User: An aspartate sits among the hydrophobic side chains of a helix at this site on hydroxymyristoyl-ACP dehydratase from Streptomycetaceae. What suits such a surface?

Target: MSAVDLLPGAEVVSLDAGTIHTRITIDPSAPVFAGHYPHFPLLPGVFTLDAVDHAVRLHAEQTDGARTELAEVRSVRFAAPVFPGDVLTVECTVKRGDDGERDVRVRCRTDRDKASTLRLRYRDAA

Starting 63-residue minibinder: MDKEFKEIIEKYGKYFPYSDEQLKELDKLFKKYKKAFEKFPSKEREKMILKVLFGYAFNIIFN

Predicted complex (target, then binder):
Amino acid sequence: MSAVDLLPGAEVVSLDAGTIHTRITIDPSAPVFAGHYPHFPLLPGVFTLDAVDHAVRLHAEQTDGARTELAEVRSVRFAAPVFPGDVLTVECTVKRGDDGERDVRVRCRTDRDKASTLRLRYRDAA
Amino acid sequence: MDKEFKEIIEKYGKYFPYSDEQLKELDKLFKKYKKAFEKFPSKEREKMILKVLFGYAFNIIFN
């Protein structure tokens, strides 16, 4: 459900003023893979979005002491599957705009392939 | 279950054979992020939601 539910093992690989890189092992026992339908074991895209949201919120807190919220999904592309047991690498580039806005470009990958890209807009809370 | 999510699953769910448990988890995340799609026109909104919700699986079904 929340970043805590899926991402207790998320690691920060690097973090600086304009970027954050995280890694998370996709837990095969996560509730999203529950049930008896073994031929559809792909991570739904919204879980990738949840991993990205966690990274962006952490970056905002660590670099600016700011609380930020996802305001808009501008574009997404899911080019390759993410399977249970994969390590998902999330690379975010954050550009600050006026009035607490953040334009975020995201590349996600696994050891197999480039998995997805996202373009997001965030807005800092007052 | 969110009303919009339910409508999407009723319309497209046969292409995404998720169990009830999986749908429960997807509903929770849909509720968390649904406001991030508010600016899309109705038809583009539905397509963007399907892409985000299902990810790569969307490509398998709809190309």

Advisor: Substitutions in the binder offer clues, though all structures and binding changes here are computed, not measured. Each design builds on and is compared with the reference, the best so far.

User: Take F16I, Y18F, A36G and Y56L. Phe16 grazes target Phe40, Tyr18 rests on it, Ala36 makes a backbone hydrogen bond with target Val73, and Tyr56 covers target Phe78 to Pro81.

Advisor: Predicted affinity decreases sharply, and no reliable pose emerges. Glycine may loosen the binder's second helix, but no substitution is isolated.

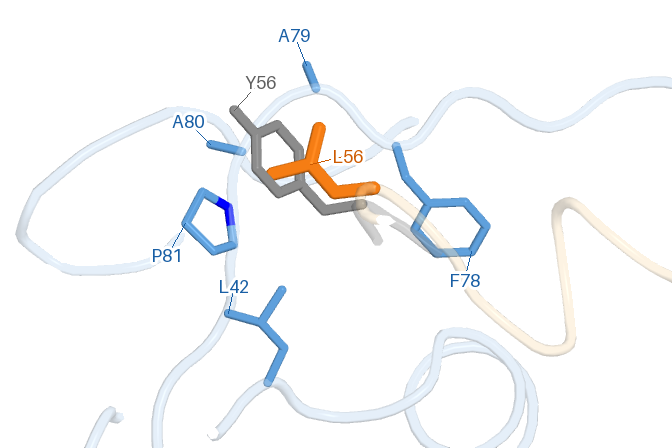
Y56L, old side chain gray and new orange, beside target Phe78 to Pro81 in blue. The close-ups each come from a single predicted structure, whose polar contacts are dashed; the text goes by what most predictions agree on, which may be fewer bonds.

User: What about E25L and F40Y? Glu25 contacts target Pro31, and the binder's Phe40 contacts target Val73.

Advisor: The pair is predicted to be advantageous, giving a new reference. Leu25 reaches target Leu6 as well as Pro31, while Tyr40 hydrogen-bonds to the backbone of target Val73 and Arg74. Either the nonpolar contact or the added hydroxyl could be responsible.

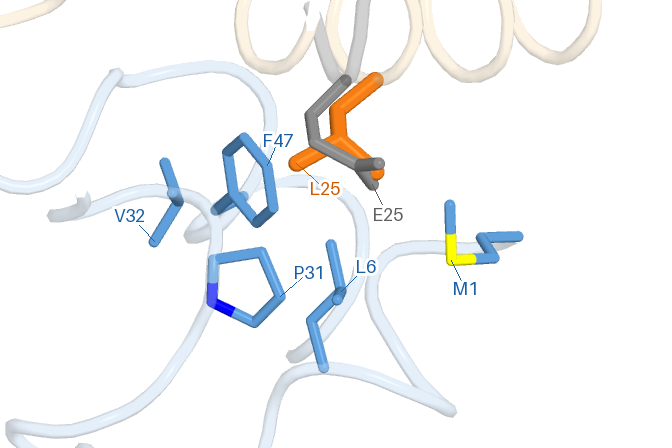
E25L near target Leu6, Pro31 and Phe47.

User: And Y56F with I60L? Tyr56 lies along target Phe78 to Pro81; Ile60 brushes target Leu42.

Advisor: Predicted affinity is essentially unchanged, so the reference stays. Leu60 has no lasting contact, and Phe56 keeps tyrosine's partners, suggesting that this hydroxyl is dispensable.

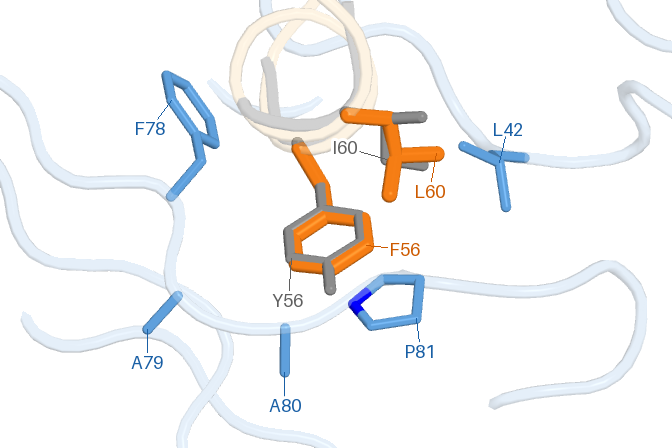
Y56F and I60L with target Leu42 and Phe78 to Pro81.

User: Suppose Y56F comes with K35R and F58Y? Lys35 skims target Ala71; Phe58 has no steady partner.

Advisor: These are predicted to be tolerated, without displacing the reference. Contacts stay alike, probably because binder positions 35 and 58 are peripheral.

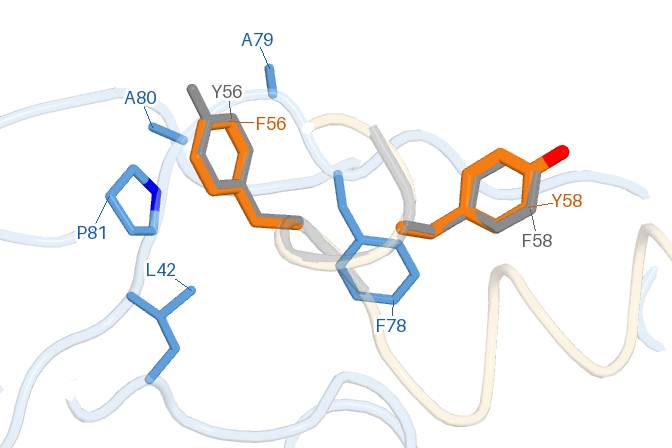
Y56F and F58Y with target Phe78 to Pro81.

User: How about Q22F, L26V and K28Q? Gln22 hydrogen-bonds to target Val32's backbone, Leu26 meets target Pro44, and Lys28 meets target Met1.

Advisor: Predicted affinity decreases. Phe22 lies against target Val32, His36 and Pro44, but Val26 only grazes target Phe47 and Gln28 disengages. The lost hydrogen bond and valine's shorter reach may outweigh the ring's packing.

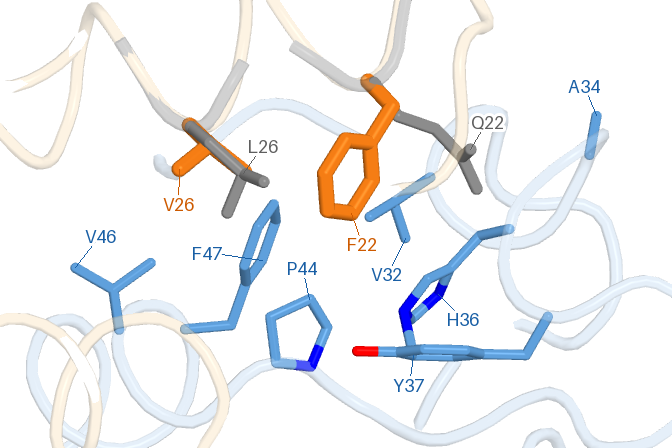
Q22F and L26V near target Val32, His36 and Pro44.

User: Consider K32I, A36L, F37M and Y56R. Lys32 forms a salt bridge with that helical aspartate, target Asp50. Ala36 nestles against target Leu70 and Glu72, Phe37 against target Val73, and Tyr56 against target Phe78 to Pro81.

Advisor: This set is predicted to be severely damaging, leaving no dependable pose. Losing the salt bridge or crowding alanine's space could contribute.

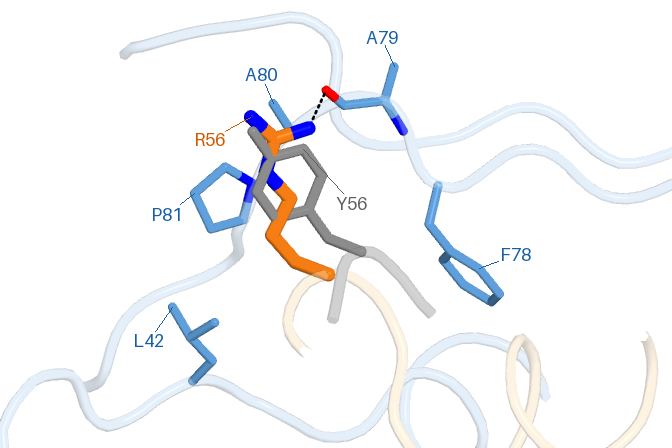
Y56R beside target Phe78 to Pro81.

User: What of A36M, K51H and N59A? Ala36 adjoins target Leu70, Lys51 leans on target Val76, and Asn59 hydrogen-bonds to target Phe78's backbone.

Advisor: Predicted affinity decreases steeply, and the binder cannot be placed confidently. All three original residues meet the target's strands, so any substitution here might disturb that fit.

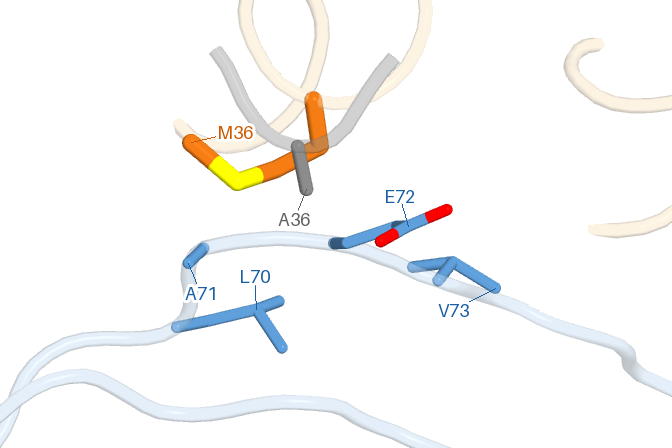
A36M beside target Leu70 to Val73.

User: And S19T, K28S, K31V and Y56I? Ser19 brushes target His36 and Tyr37, Lys28 touches target Met1, Lys31 is unengaged, and Tyr56 covers its usual patch.

Advisor: They are predicted to be tolerated; the reference stands. Thr19 and Ser28 make only glancing contacts, Val31 none. Ile56 still covers target Phe78 to Pro81, so an aromatic ring seems optional there.

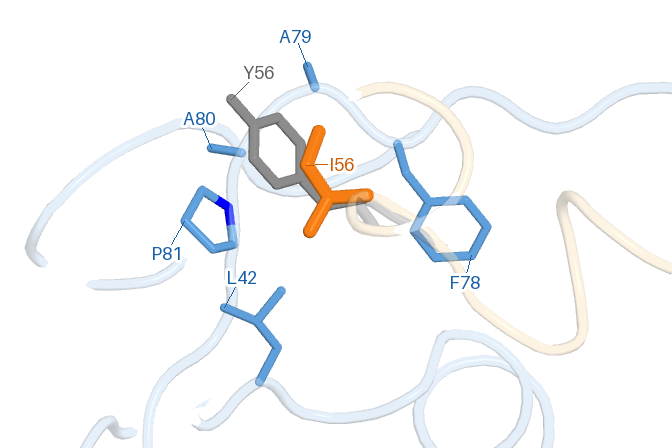
Y56I beside target Phe78 to Pro81.

User: What happens with L26I, P41K and Y56F? Leu26 rests on target Pro44, Pro41 has no steady partner, and Tyr56 sits as before.

Advisor: Predicted affinity increases, and all three enter the reference. Their own contacts are unchanged and do not explain it. Elsewhere, binder Lys39 moves away from target Arg121 and onto target Glu72, possibly easing charge repulsion.

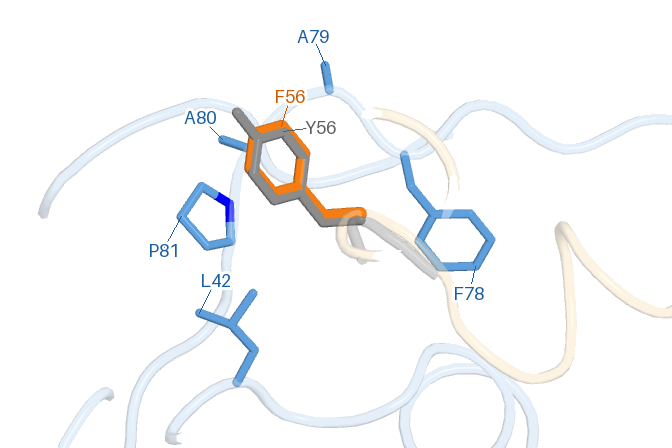
Y56F with target Leu42 and Phe78 to Pro81.

User: Take L25T and K32Y. Leu25 now touches target Pro31 and Val32; Lys32 pairs with target Asp50.

Advisor: A large decrease in predicted affinity follows. Thr25 shifts to target Phe47, while Tyr32 meets target Ser2 and Ala3 and hydrogen-bonds to target Arg57. These apparently cannot replace leucine's packing and the salt bridge.

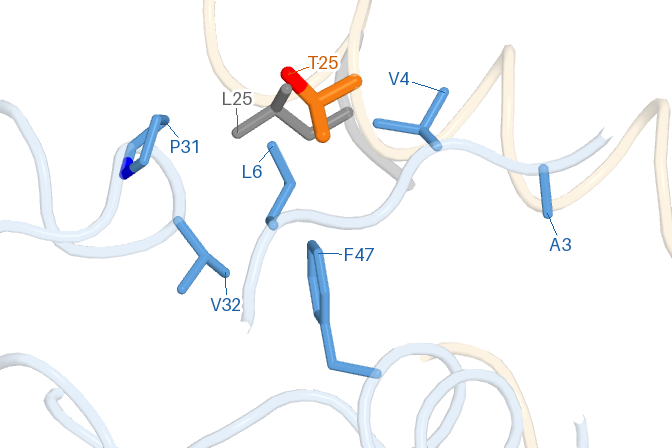
L25T near target Pro31, Val32 and Phe47.

User: How about E10K, E38D, F56I and I61V? Only Phe56 has steady contacts, with target Phe78 to Pro81.

Advisor: Predicted affinity holds about level, so none is kept. Ile56 covers the same patch and the others remain unengaged, which probably explains it.

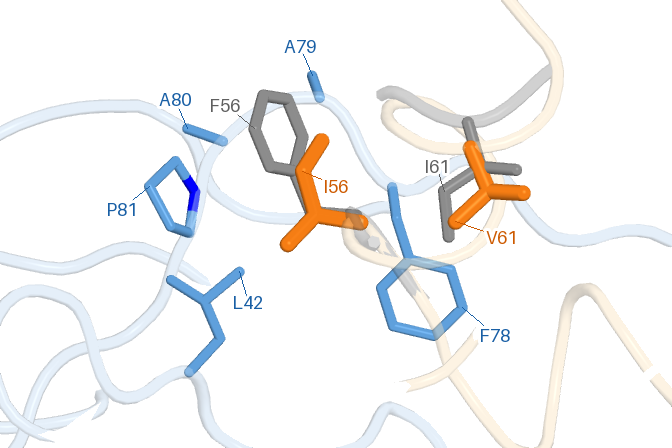
F56I and I61V with target Phe78 to Pro81.

User: And E10K, Q22I, K35R and I61A? Gln22 hydrogen-bonds to target Val32, Lys35 skims target Ala71, and Glu10 and Ile61 lack partners.

Advisor: This design is predicted to be advantageous and becomes the reference. Ile22 settles against target Val32 and His36, while the other three remain peripheral. Binder Tyr18 gains a hydrogen bond to target Leu42's backbone, and binder Lys32 a salt bridge to target Asp53. Nonpolar packing by Ile22 plausibly helps, though it is not isolated.

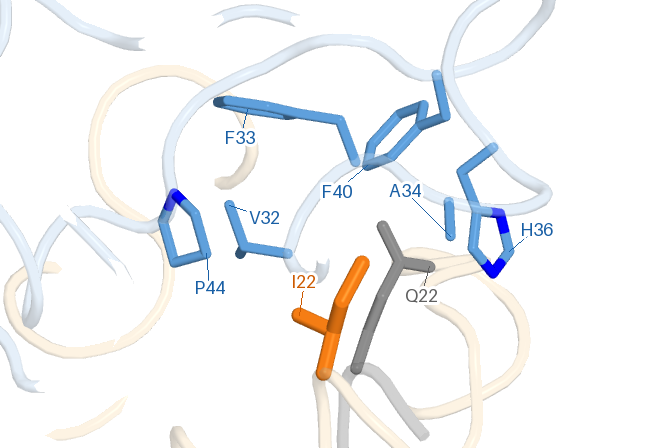
Q22I near target Val32 and His36.

User: Consider Y18E, Y33R and A36I. Tyr18 contacts target Phe40, Leu42 and Pro44, Tyr33 hydrogen-bonds to target Asp50 and Asp53, and Ala36 adjoins target Leu70.

Advisor: They are predicted to be highly damaging, with no trustworthy pose. Charged replacements may forfeit the tyrosines' ring packing, and isoleucine may crowd the target strand.

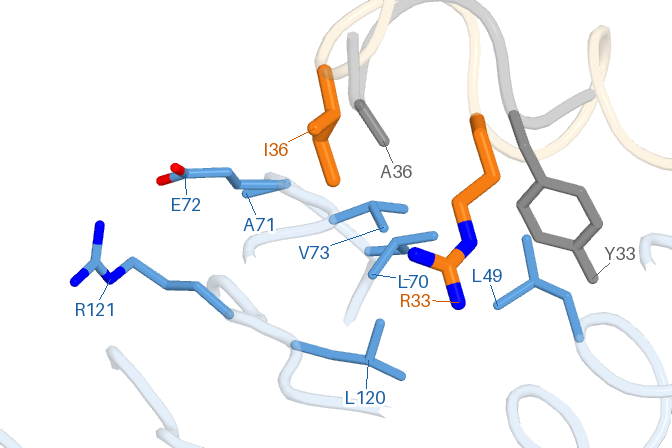
Y33R and A36I overlaid on the reference pose, near target Leu49, Leu70 and Val73.

User: What of M48W and L53R? Met48 grazes target Val73, Arg74 and Val76. Leu53 rests on target Val46 and shares backbone hydrogen bonds with it and target Gly45.

Advisor: Predicted affinity decreases greatly. Trp48 packs against target Val73 and Val76; Arg53 keeps the backbone bonds but loses the packing. A charge beside this nonpolar surface may be costly, as may tryptophan's bulk.

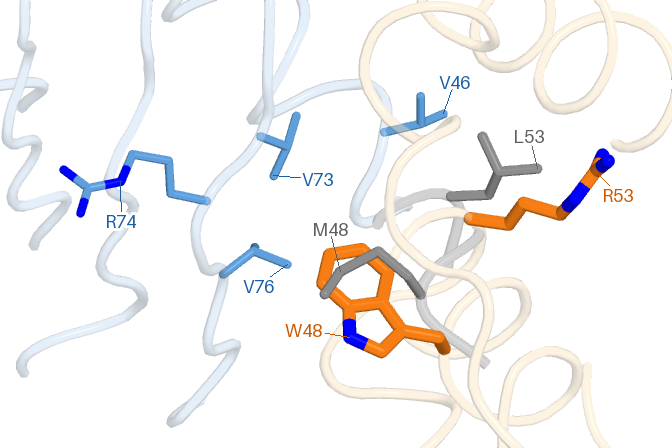
L53R and M48W with target Val46, Val73 and Val76.

User: Suppose F16M, K32R, Y40F and A57M? Phe16 brushes target Phe40 and Ala57 rests on it. Lys32 bridges target Asp50 and Asp53; Tyr40 bonds to target Val73 and Arg74.

Advisor: The combination is predicted to be damaging. Met16 disengages, Met57 moves to target Leu42, Arg32 keeps only target Asp50, and binder Phe40 lacks the bonding hydroxyl. The lost polar links are a likely cause.

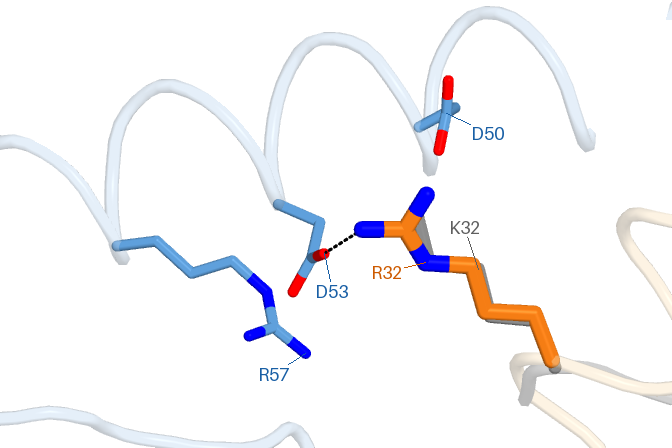
K32R near target Asp50, Asp53 and Arg57.

User: And Y15M, L25I and G55V? Tyr15 skims target Phe40, Leu25 now meets target Leu6 and Phe47, and Gly55 grazes target Gly45 and Phe78.

Advisor: Here predicted affinity decreases sharply. Met15 loses contact, Ile25 trades target Leu6 for Val32, and Val55 presses on target Phe78. Binder Leu53 loses its backbone bonds, suggesting that replacing glycine distorts the neighboring chain.

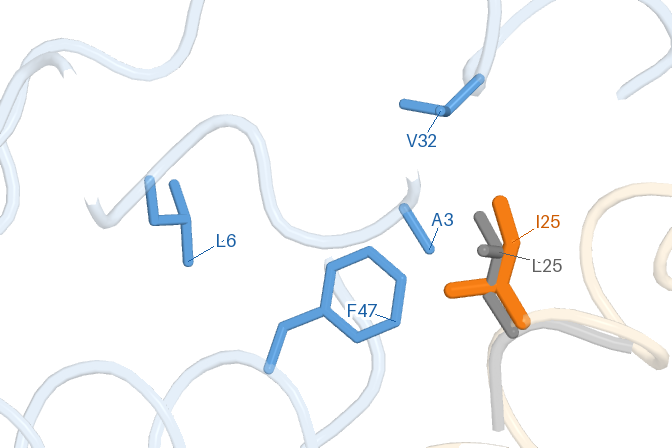
L25I near target Leu6, Val32 and Phe47.

User: What about I26V, L29G, F54Y and F56Y? Ile26 touches target Pro44 and Val46; Leu29, target Val46, Phe47 and Asp50. Phe54 skims target Leu43 to Gly45, and Phe56 reaches target Leu42 besides its usual patch.

Advisor: These are predicted to be strongly damaging. Val26 keeps its partners, Tyr54 gains a backbone bond to target Gly45, and Tyr56 loses target Leu42. Gly29 hardly reaches the target, probably leaving a hydrophobic gap.

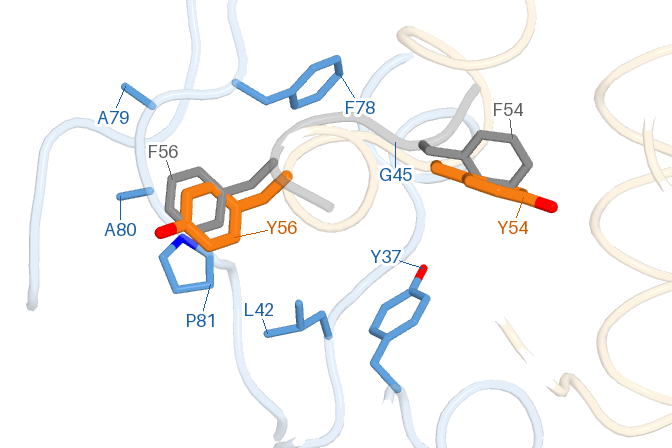
F56Y and F54Y with target Leu42, Gly45 and Phe78.

User: Take Y15N, I22M, L29E and G55A. Ile22 lies against target Val32 and His36; Tyr15, Leu29 and Gly55 sit as just described.

Advisor: Predicted affinity decreases steeply, with no reliable pose. Glu29 would bring negative charge near target Asp50, one plausible cause among several.

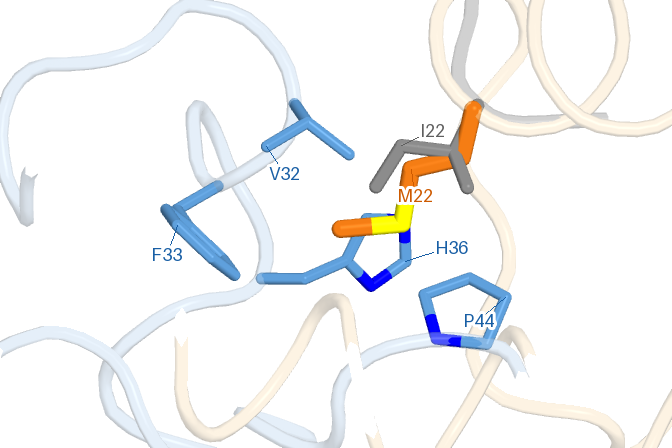
I22M overlaid on the reference pose, near target Val32 and His36.

User: Which design is best overall?

Advisor: The one carrying E10K, Q22I, E25L, L26I, K35R, F40Y, P41K, Y56F and I61A, whose predicted affinity is far above the starting design's.

Its sequence: MDKEFKEIIKKYGKYFPYSDEILKLIDKLFKKYKRAFEKYKSKEREKMILKVLFGFAFNIAFN

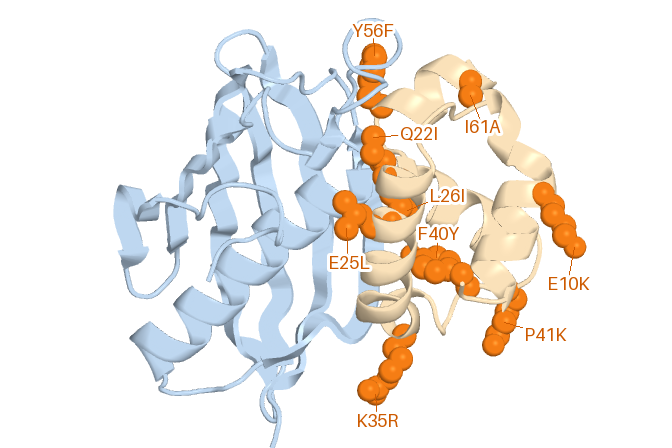
The final complex, target pale blue and binder pale orange, with substituted side chains as orange spheres.

User: So what does this target want?

Advisor: The predictions favor aliphatic binder residues, Ile22, Leu25, Ile26 and Leu29, over target Val32, Pro44, Val46 and Phe47, with binder Lys32 and Tyr33 offering a charge and a hydroxyl to target Asp50 and Asp53. They favor tyrosines at binder positions 18 and 40 for hydrogen bonds to the target backbone. Binder position 56 accepts phenylalanine, tyrosine or isoleucine against target Phe78 to Pro81.

They also favor keeping binder Ala36 and Gly55, where the chains run close, and preserving binder Leu53's backbone bonds. Charges at binder positions 18, 29, 33 and 53 look best avoided, as does replacing Leu25 or Lys32. Because substitutions always come in groups here, each preference remains an inference.